Mutating a minibinder against an aldolase

The target is 2,4-dihydroxyhept-2-ene-1,7-dioic acid aldolase from Betaproteobacteria.

Target sequence: MPVSQYPQHSSVTLPNADKVLYKLSKHFALKVPVEFDDSNSRVQFPAGNCEIQREGDLLRLQCSADSKEKLAQVIRIVDHHLALMARNPELRISWTDA

Starting binder: MRLRELKEEGKRLLREVIRRPNLSEEEREIIKFPASFLDGDPEFFTREDIIFFLEMFIRMLKRILANQ

Backbone model:
């Protein structure tokens, strides 16, 4: 059977999103492969992947995995660490199926 | 000082957490990234960032221990 990809995406406007994206990318790069620049980050987790694009203070996030359970794991990791790097432990963002 | 104390407490709590046989795969994945702050001084984070990250990590470890 072909392996299906399950995507979800989100967006959020954050103060200092350039610094948040940099910190998030560097943080994940300590343990997993990351390719990033000032405006883009591509993160390869064991369970799936996440791509992030920045336009000023807006971040657009797209995660995918080959099962819904794995996708939920990726999203929880990204949600947790985004809140951490934004210095806002109350941060909540909404994820939408593609 | 504050940073050293947080690293020492984080290491102690992490040792307790990883001894738990019931630690889920998700829990193992989510703790491995902040554990990186225990062993390094990454120049791309400020001292205040690392203090905040370690405080949040310690709270998470305590929550895991309290629930198991």
């Amino acid at each position: 059977m072909p392996v299906s990809q399950y995507p979800q995406h989100s967006s959020v406007t954050l103060p200092n999103a350039d610094k948040v994206l940099y910190k998030l990318s560097k943080h994940f790069a300590l343990k997993v492969p990351v390719e990033f620049d000032d405006s883009n980050s591509r993160v390869q987790f064991p369970a799936g992947n996440c791509e992030i694009q920045r336009e000023g203070d807006l971040l657009r996030l797209q995660c995918s995995a080959d099962s819904k359970e794995k996708l939920a794991q990726v999203i929880r990791i990204v949600d947790h660490h985004l809140a951490l790097m934004a210095r806002n432990p109350e941060l909540r963002i909404s994820w939408t199926d593609a | 000082m504050r940073l050293r104390e947080l690293k020492e407490e984080g290491k102690r709590l992490l040792r307790e957490v990883i001894r738990r046989p019931n630690l889920s795969e998700e829990e193992r994945e989510i703790i491995k990234f902040p554990a990186s702050f225990l062993d390094g001084d990454p120049e791309f984070f400020t001292r205040e960032d690392i203090i905040f990250f370690l405080e949040m990590f310690i709270r998470m470890l305590k929550r895991i221990l309290a629930n198991q």

All structures and changes in binding described here are computational predictions, with no measurement to confirm them.

Q: What does F45W do in the binder's loop?

A: The predicted effect is negative. The binder's F45 rests against the target's K23, H27 and M85, whereas the tryptophan variant cannot be placed reliably. The larger ring may not fit there. The starting design remains the incumbent, the best design so far.

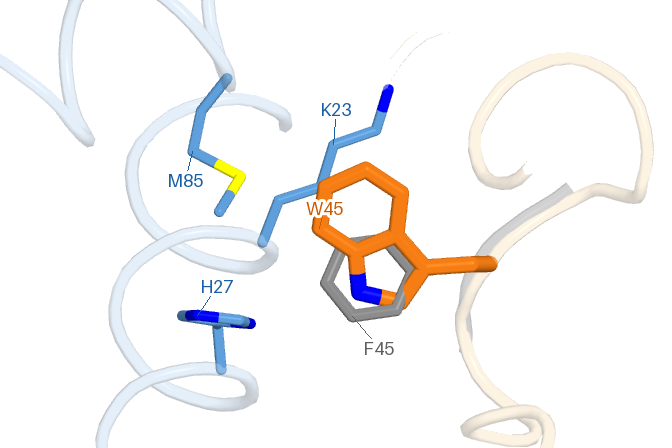
F45W beside target K23, H27 and M85, with the old side chain gray, the new one orange and target residues blue. Dashes in these pictures mark polar contacts in a single prediction; the discussion ignores those that don't recur across predictions.

Q: How does S36T/F52Y fare?

A: The pair is expected to enhance affinity and becomes the incumbent. In the binder's second helix, S36 only grazes target L30 and K31, while threonine, with its extra methyl group, settles against both. In the third helix, Y52 keeps phenylalanine's contacts with target L84 and R87 but gives up P89. Neither mutation can be credited separately.

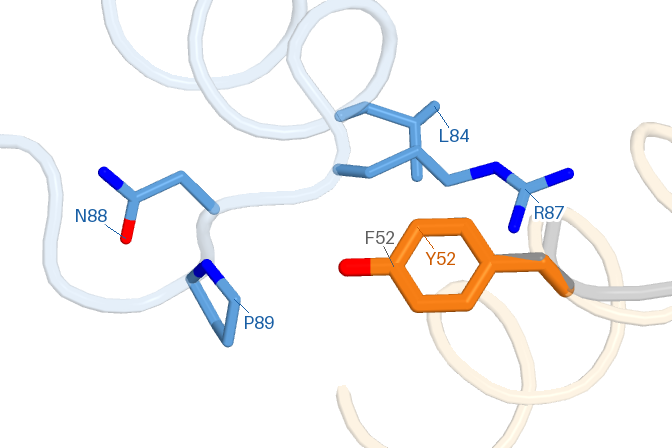
F52Y with target L84, R87, N88 and P89.

Q: What happens with Y52H?

A: It is predicted to be very harmful, so Y52 stays. Tyrosine lies against target L84 and R87, but histidine yields no dependable model of the complex. Its smaller, more polar ring is probably a poor cover for leucine and the long arginine side chain.

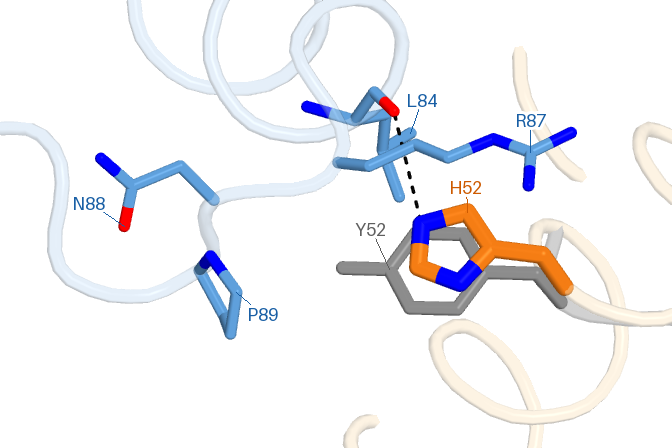
Y52H with target L84, R87, N88 and P89.

Q: What about E26D, in the second helix?

A: This mutation is expected to help and is carried forward. Glutamate both leans on target R76 and forms a salt bridge with it, and aspartate keeps just the salt bridge. Elsewhere, binder M60 gains contact with target H80. The shorter acid may let the binder sit a little differently while preserving the charge pair.

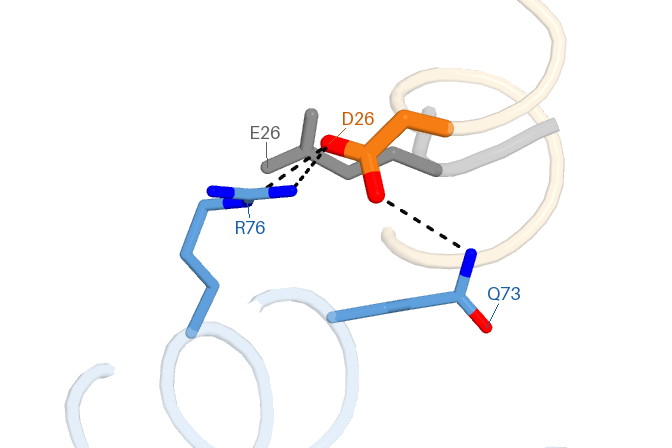
E26D with target Q73 and R76.

Q: What is the effect of D26S/Y52V?

A: The calculation strongly disfavors it, and the incumbent stands. Serine has no charge to pair with target R76, and valine has no ring to lay across L84 and R87. The binder's placement becomes uncertain, and either loss, or both, could be responsible.

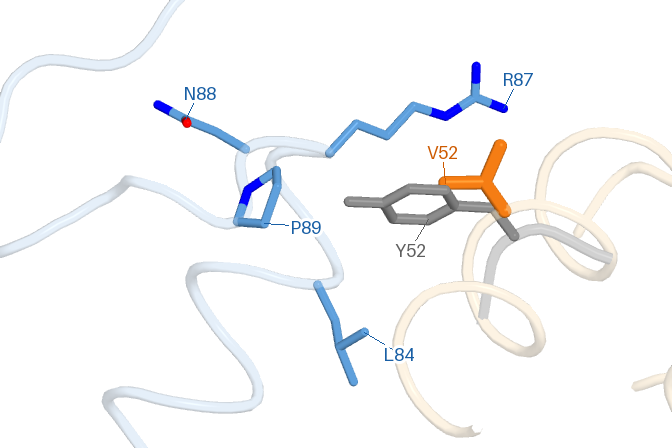
Y52V with target L84, R87, N88 and P89.

Q: How does F33I, also in the second helix, compare?

A: It is expected to reduce affinity sharply and is dropped. Binder F33 reaches into a pocket lined by the target's F28, K31, V32, F45, I77 and H81. Isoleucine touches H27, F28 and K31 but misses the rest, suggesting that it is too short to fill the space. Binder P42 picks up target L30, while binder F37 and M60 lose L84 and H80, respectively.

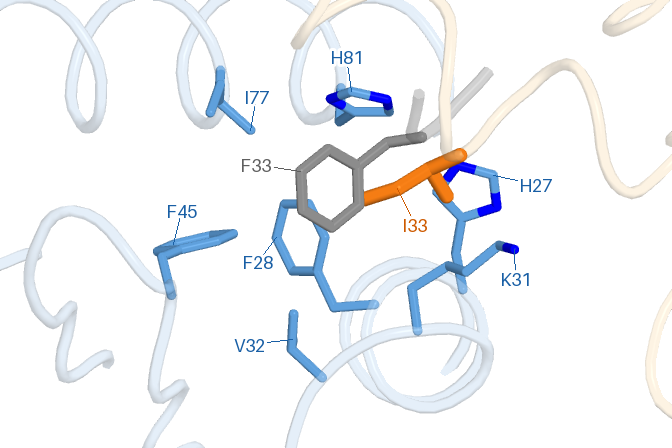
F33I with target H27, F28, K31, V32, F45, I77 and H81.

Q: And D26Y?

A: The mutation is expected to hurt, so D26 stays. Tyrosine lies against target R76 and I77 but cannot form aspartate's salt bridge. Nearby contacts shuffle too, with binder I30 moving from target R76 to H81 and binder F33 losing I77. Ring contact appears to be a poor trade for the charge pair.

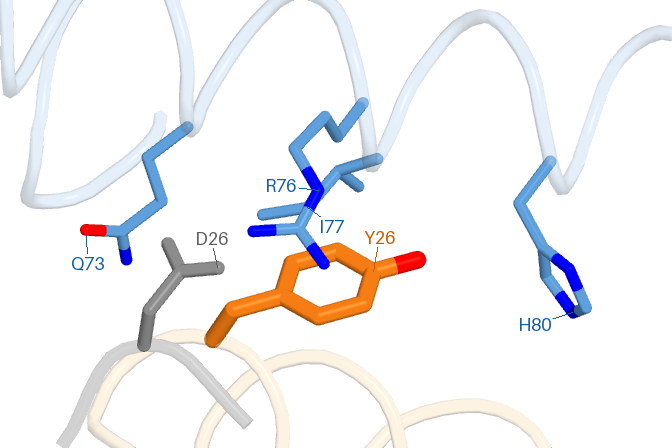
D26Y with target Q73, R76, I77 and H80.

Q: What does Y52L bring?

A: The predicted effect is strongly negative, and the incumbent is unchanged. With leucine replacing the ring that covers target L84 and R87, no trustworthy binding arrangement emerges. Together with the histidine result, this suggests that the site wants a broad, largely nonpolar ring, and that hydrophobicity alone is insufficient.

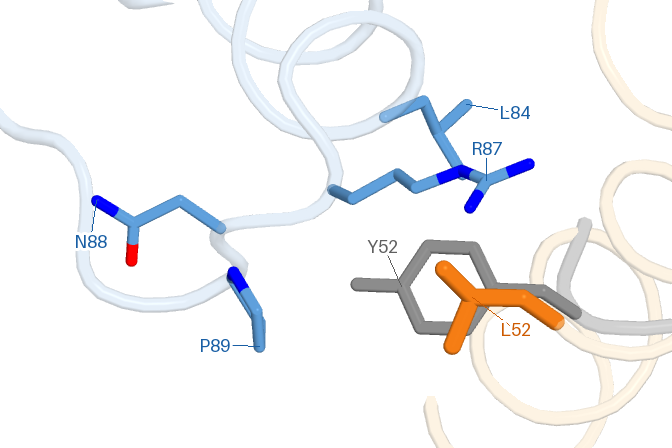
Y52L with target L84, R87, N88 and P89.

Q: How does M60Q, in the third helix, turn out?

A: It is disfavored by the calculation and set aside. Methionine nestles against target H80, which glutamine only brushes, and binder F37 loses target L84. A polar amide may suit the histidine ring less well than methionine's flexible, nonpolar chain.

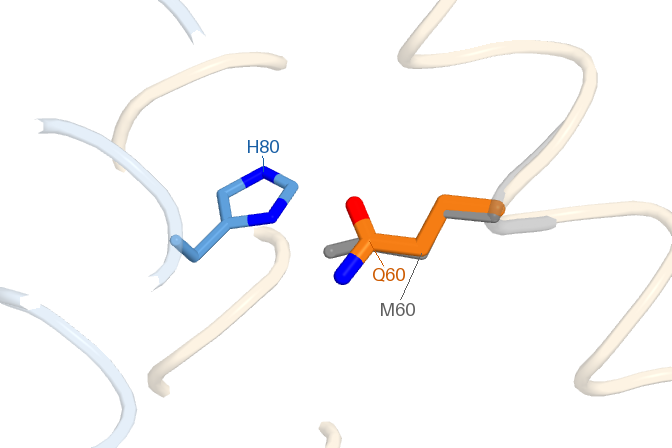
M60Q with target H80.

Q: What comes of F44E in the loop?

A: It is predicted to be harmful, so F44 is retained. Phenylalanine covers target Y22, K26 and L30, while glutamate reaches only Y22 and K26 and forms no salt bridge with the lysine. Binder I30, F37 and M60 also lose contacts. This patch seems to prefer a ring to a negative charge.

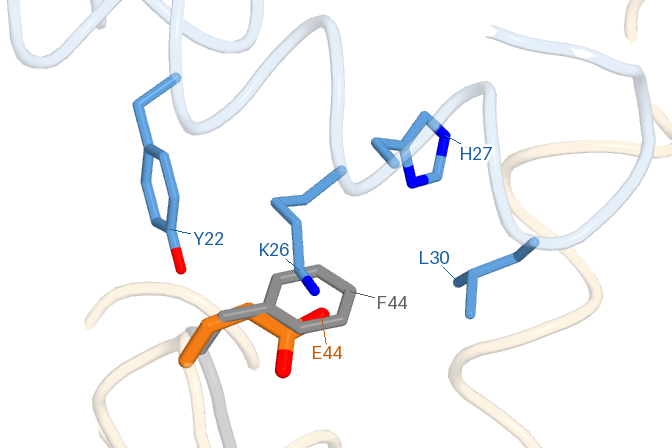
F44E with target Y22, K26, H27 and L30.

Q: What does the calculation make of F33W/F53I?

A: The pair is expected to reduce affinity and is not kept. W33 preserves phenylalanine's pocket contacts and adds target H27. In the third helix, I53 still touches target L84 and M85, although binder F37 loses L84. These contacts do not reveal which mutation is costly.

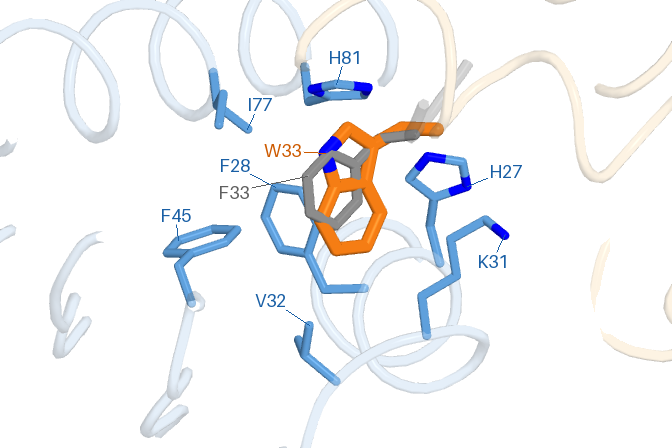
F33W with target H27, F28, K31, V32, F45, I77 and H81.

Q: How about F33I/M60Q?

A: This variant is expected to hurt a great deal and is discarded. I33 again falls short of the target's V32, F45, I77 and H81, while Q60 loses H80 and finds no lasting partner. Each mutation is disfavored alone, and combining them offers no rescue.

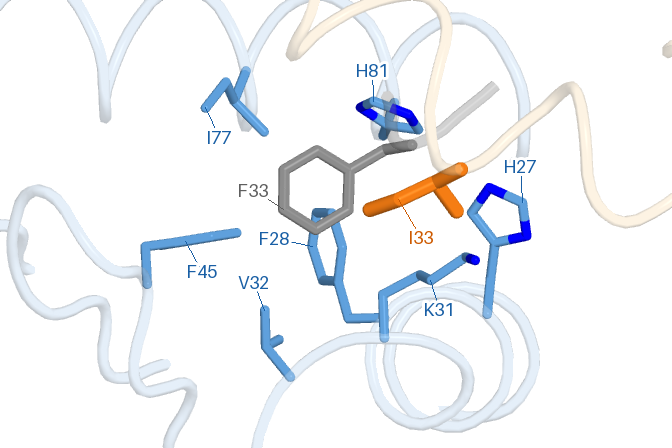
F33I with target H27, F28, K31, V32, F45, I77 and H81.

Q: What does F53I do by itself?

A: Its predicted effect is negative, so F53 stays. Both side chains touch target L84 and M85, though the branched one may cover them less fully. Further away, binder E29 shifts from target Q73 to I77, and binder I30 and F33 lose R76 and I77, respectively. F53I could therefore account for the F33W/F53I result.

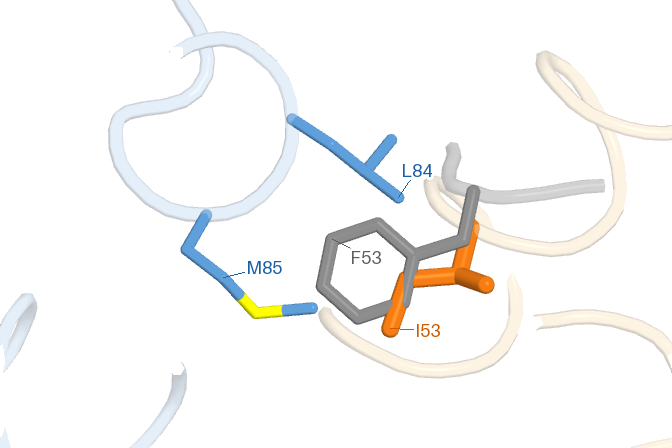
F53I with target L84 and M85.

Q: What happens with P34D in the second helix?

A: It is expected to enhance affinity greatly and joins the incumbent. Proline makes only glancing contact with target H27, H80 and H81. Aspartate hydrogen-bonds to each of them and sits snugly against H81. A carboxylate is a natural partner for histidine N–H groups, which probably explains the gain, and removing proline may also steady the helix. Among other shifts, binder D26 gains target Q73 and binder I30 gains H81, while M60 loses H80.

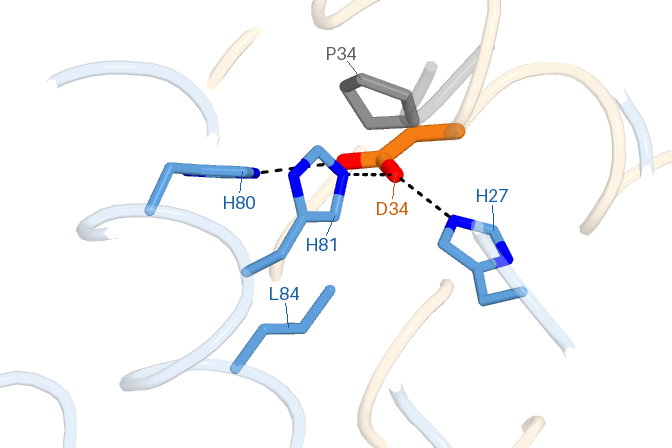
P34D with target H27, H80, H81 and L84.

Q: How does F44Y compare?

A: It is predicted to be harmless but no improvement, so F44 remains. Tyrosine keeps target Y22 and K26 and lets go of L30. Glutamate loses L30 too, so its penalty more likely reflects the added charge or missing ring than that particular contact.

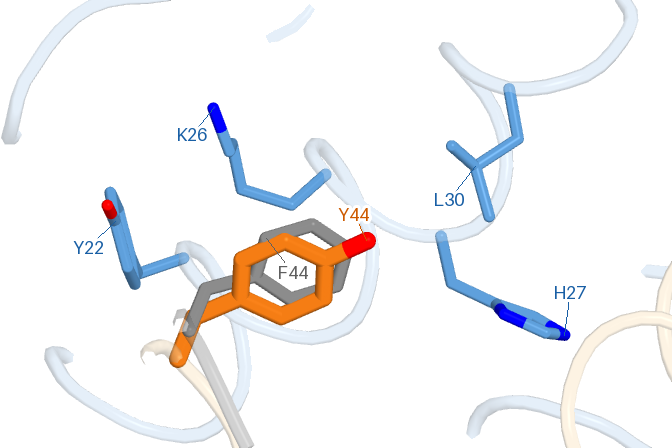
F44Y with target Y22, K26, H27 and L30.

Q: What is the effect of F33Y?

A: The predicted effect is about neutral, and the incumbent stands. Tyrosine reproduces phenylalanine's pocket contacts and its backbone hydrogen bond to target H27, while binder D26 loses Q73 and binder I30 loses H81. The pocket appears to tolerate the hydroxyl without rewarding it.

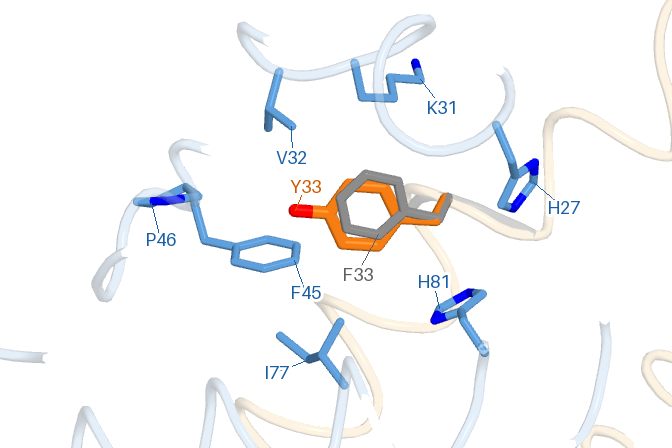
F33Y with target H27, K31, V32, F45, P46, I77 and H81.

Q: And F33W on its own?

A: Affinity is expected to stay about the same, so F33 is kept. Tryptophan occupies most of the pocket but loses target I77 and the backbone hydrogen bond to H27. Binder D34 also loses its bond to H27, while binder K32 gains a backbone hydrogen bond to target K31. These changes may roughly cancel.

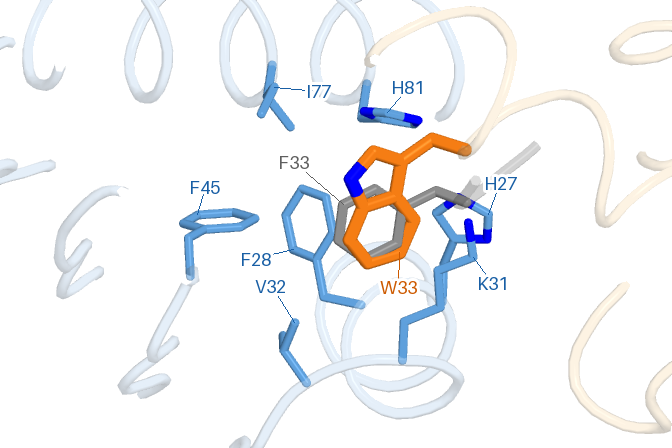
F33W with target H27, F28, K31, V32, F45, I77 and H81.

The best design overall carries E26D/P34D/S36T/F52Y. It is predicted to bind far better than the starting design, with a confidently modelled interface.

Final binder: MRLRELKEEGKRLLREVIRRPNLSEDEREIIKFDATFLDGDPEFFTREDIIYFLEMFIRMLKRILANQ

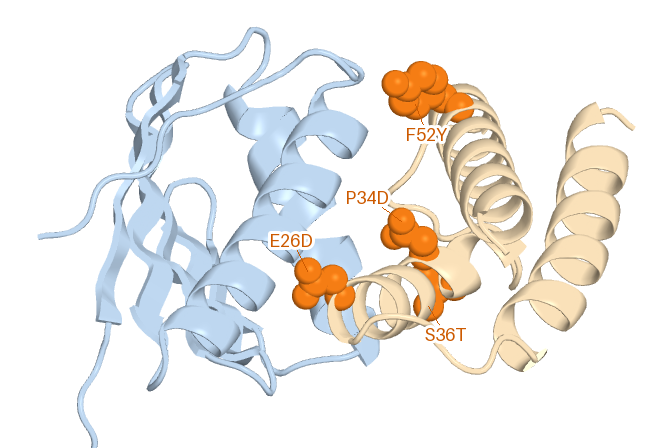
The final complex, with the target pale blue, the binder pale orange and side chains that differ from the start as orange spheres.

For this target, the predictions favor aromatic rings supported by well-placed acids. Binder position 33 needs a ring for the pocket around target F28, V32 and H81, where phenylalanine, tyrosine and tryptophan all serve. Position 52 suits tyrosine or phenylalanine over target L84 and R87, and position 44 takes either beside Y22 and K26. Phenylalanine is preferred at binder positions 45 and 53, both next to target M85.

The largest predicted gain comes from aspartate at binder position 34, facing target H27, H80 and H81. Aspartate is also favored at 26, opposite R76. Binder D49 pairs with target K23 and R87, though it is never varied, and T36 against target L30 is favored only as part of a pair.

The calculations argue against isoleucine at 33 or 53, histidine or leucine at 52, tryptophan at 45, glutamate at 44, glutamine at 60, and giving up the negative charge at 26.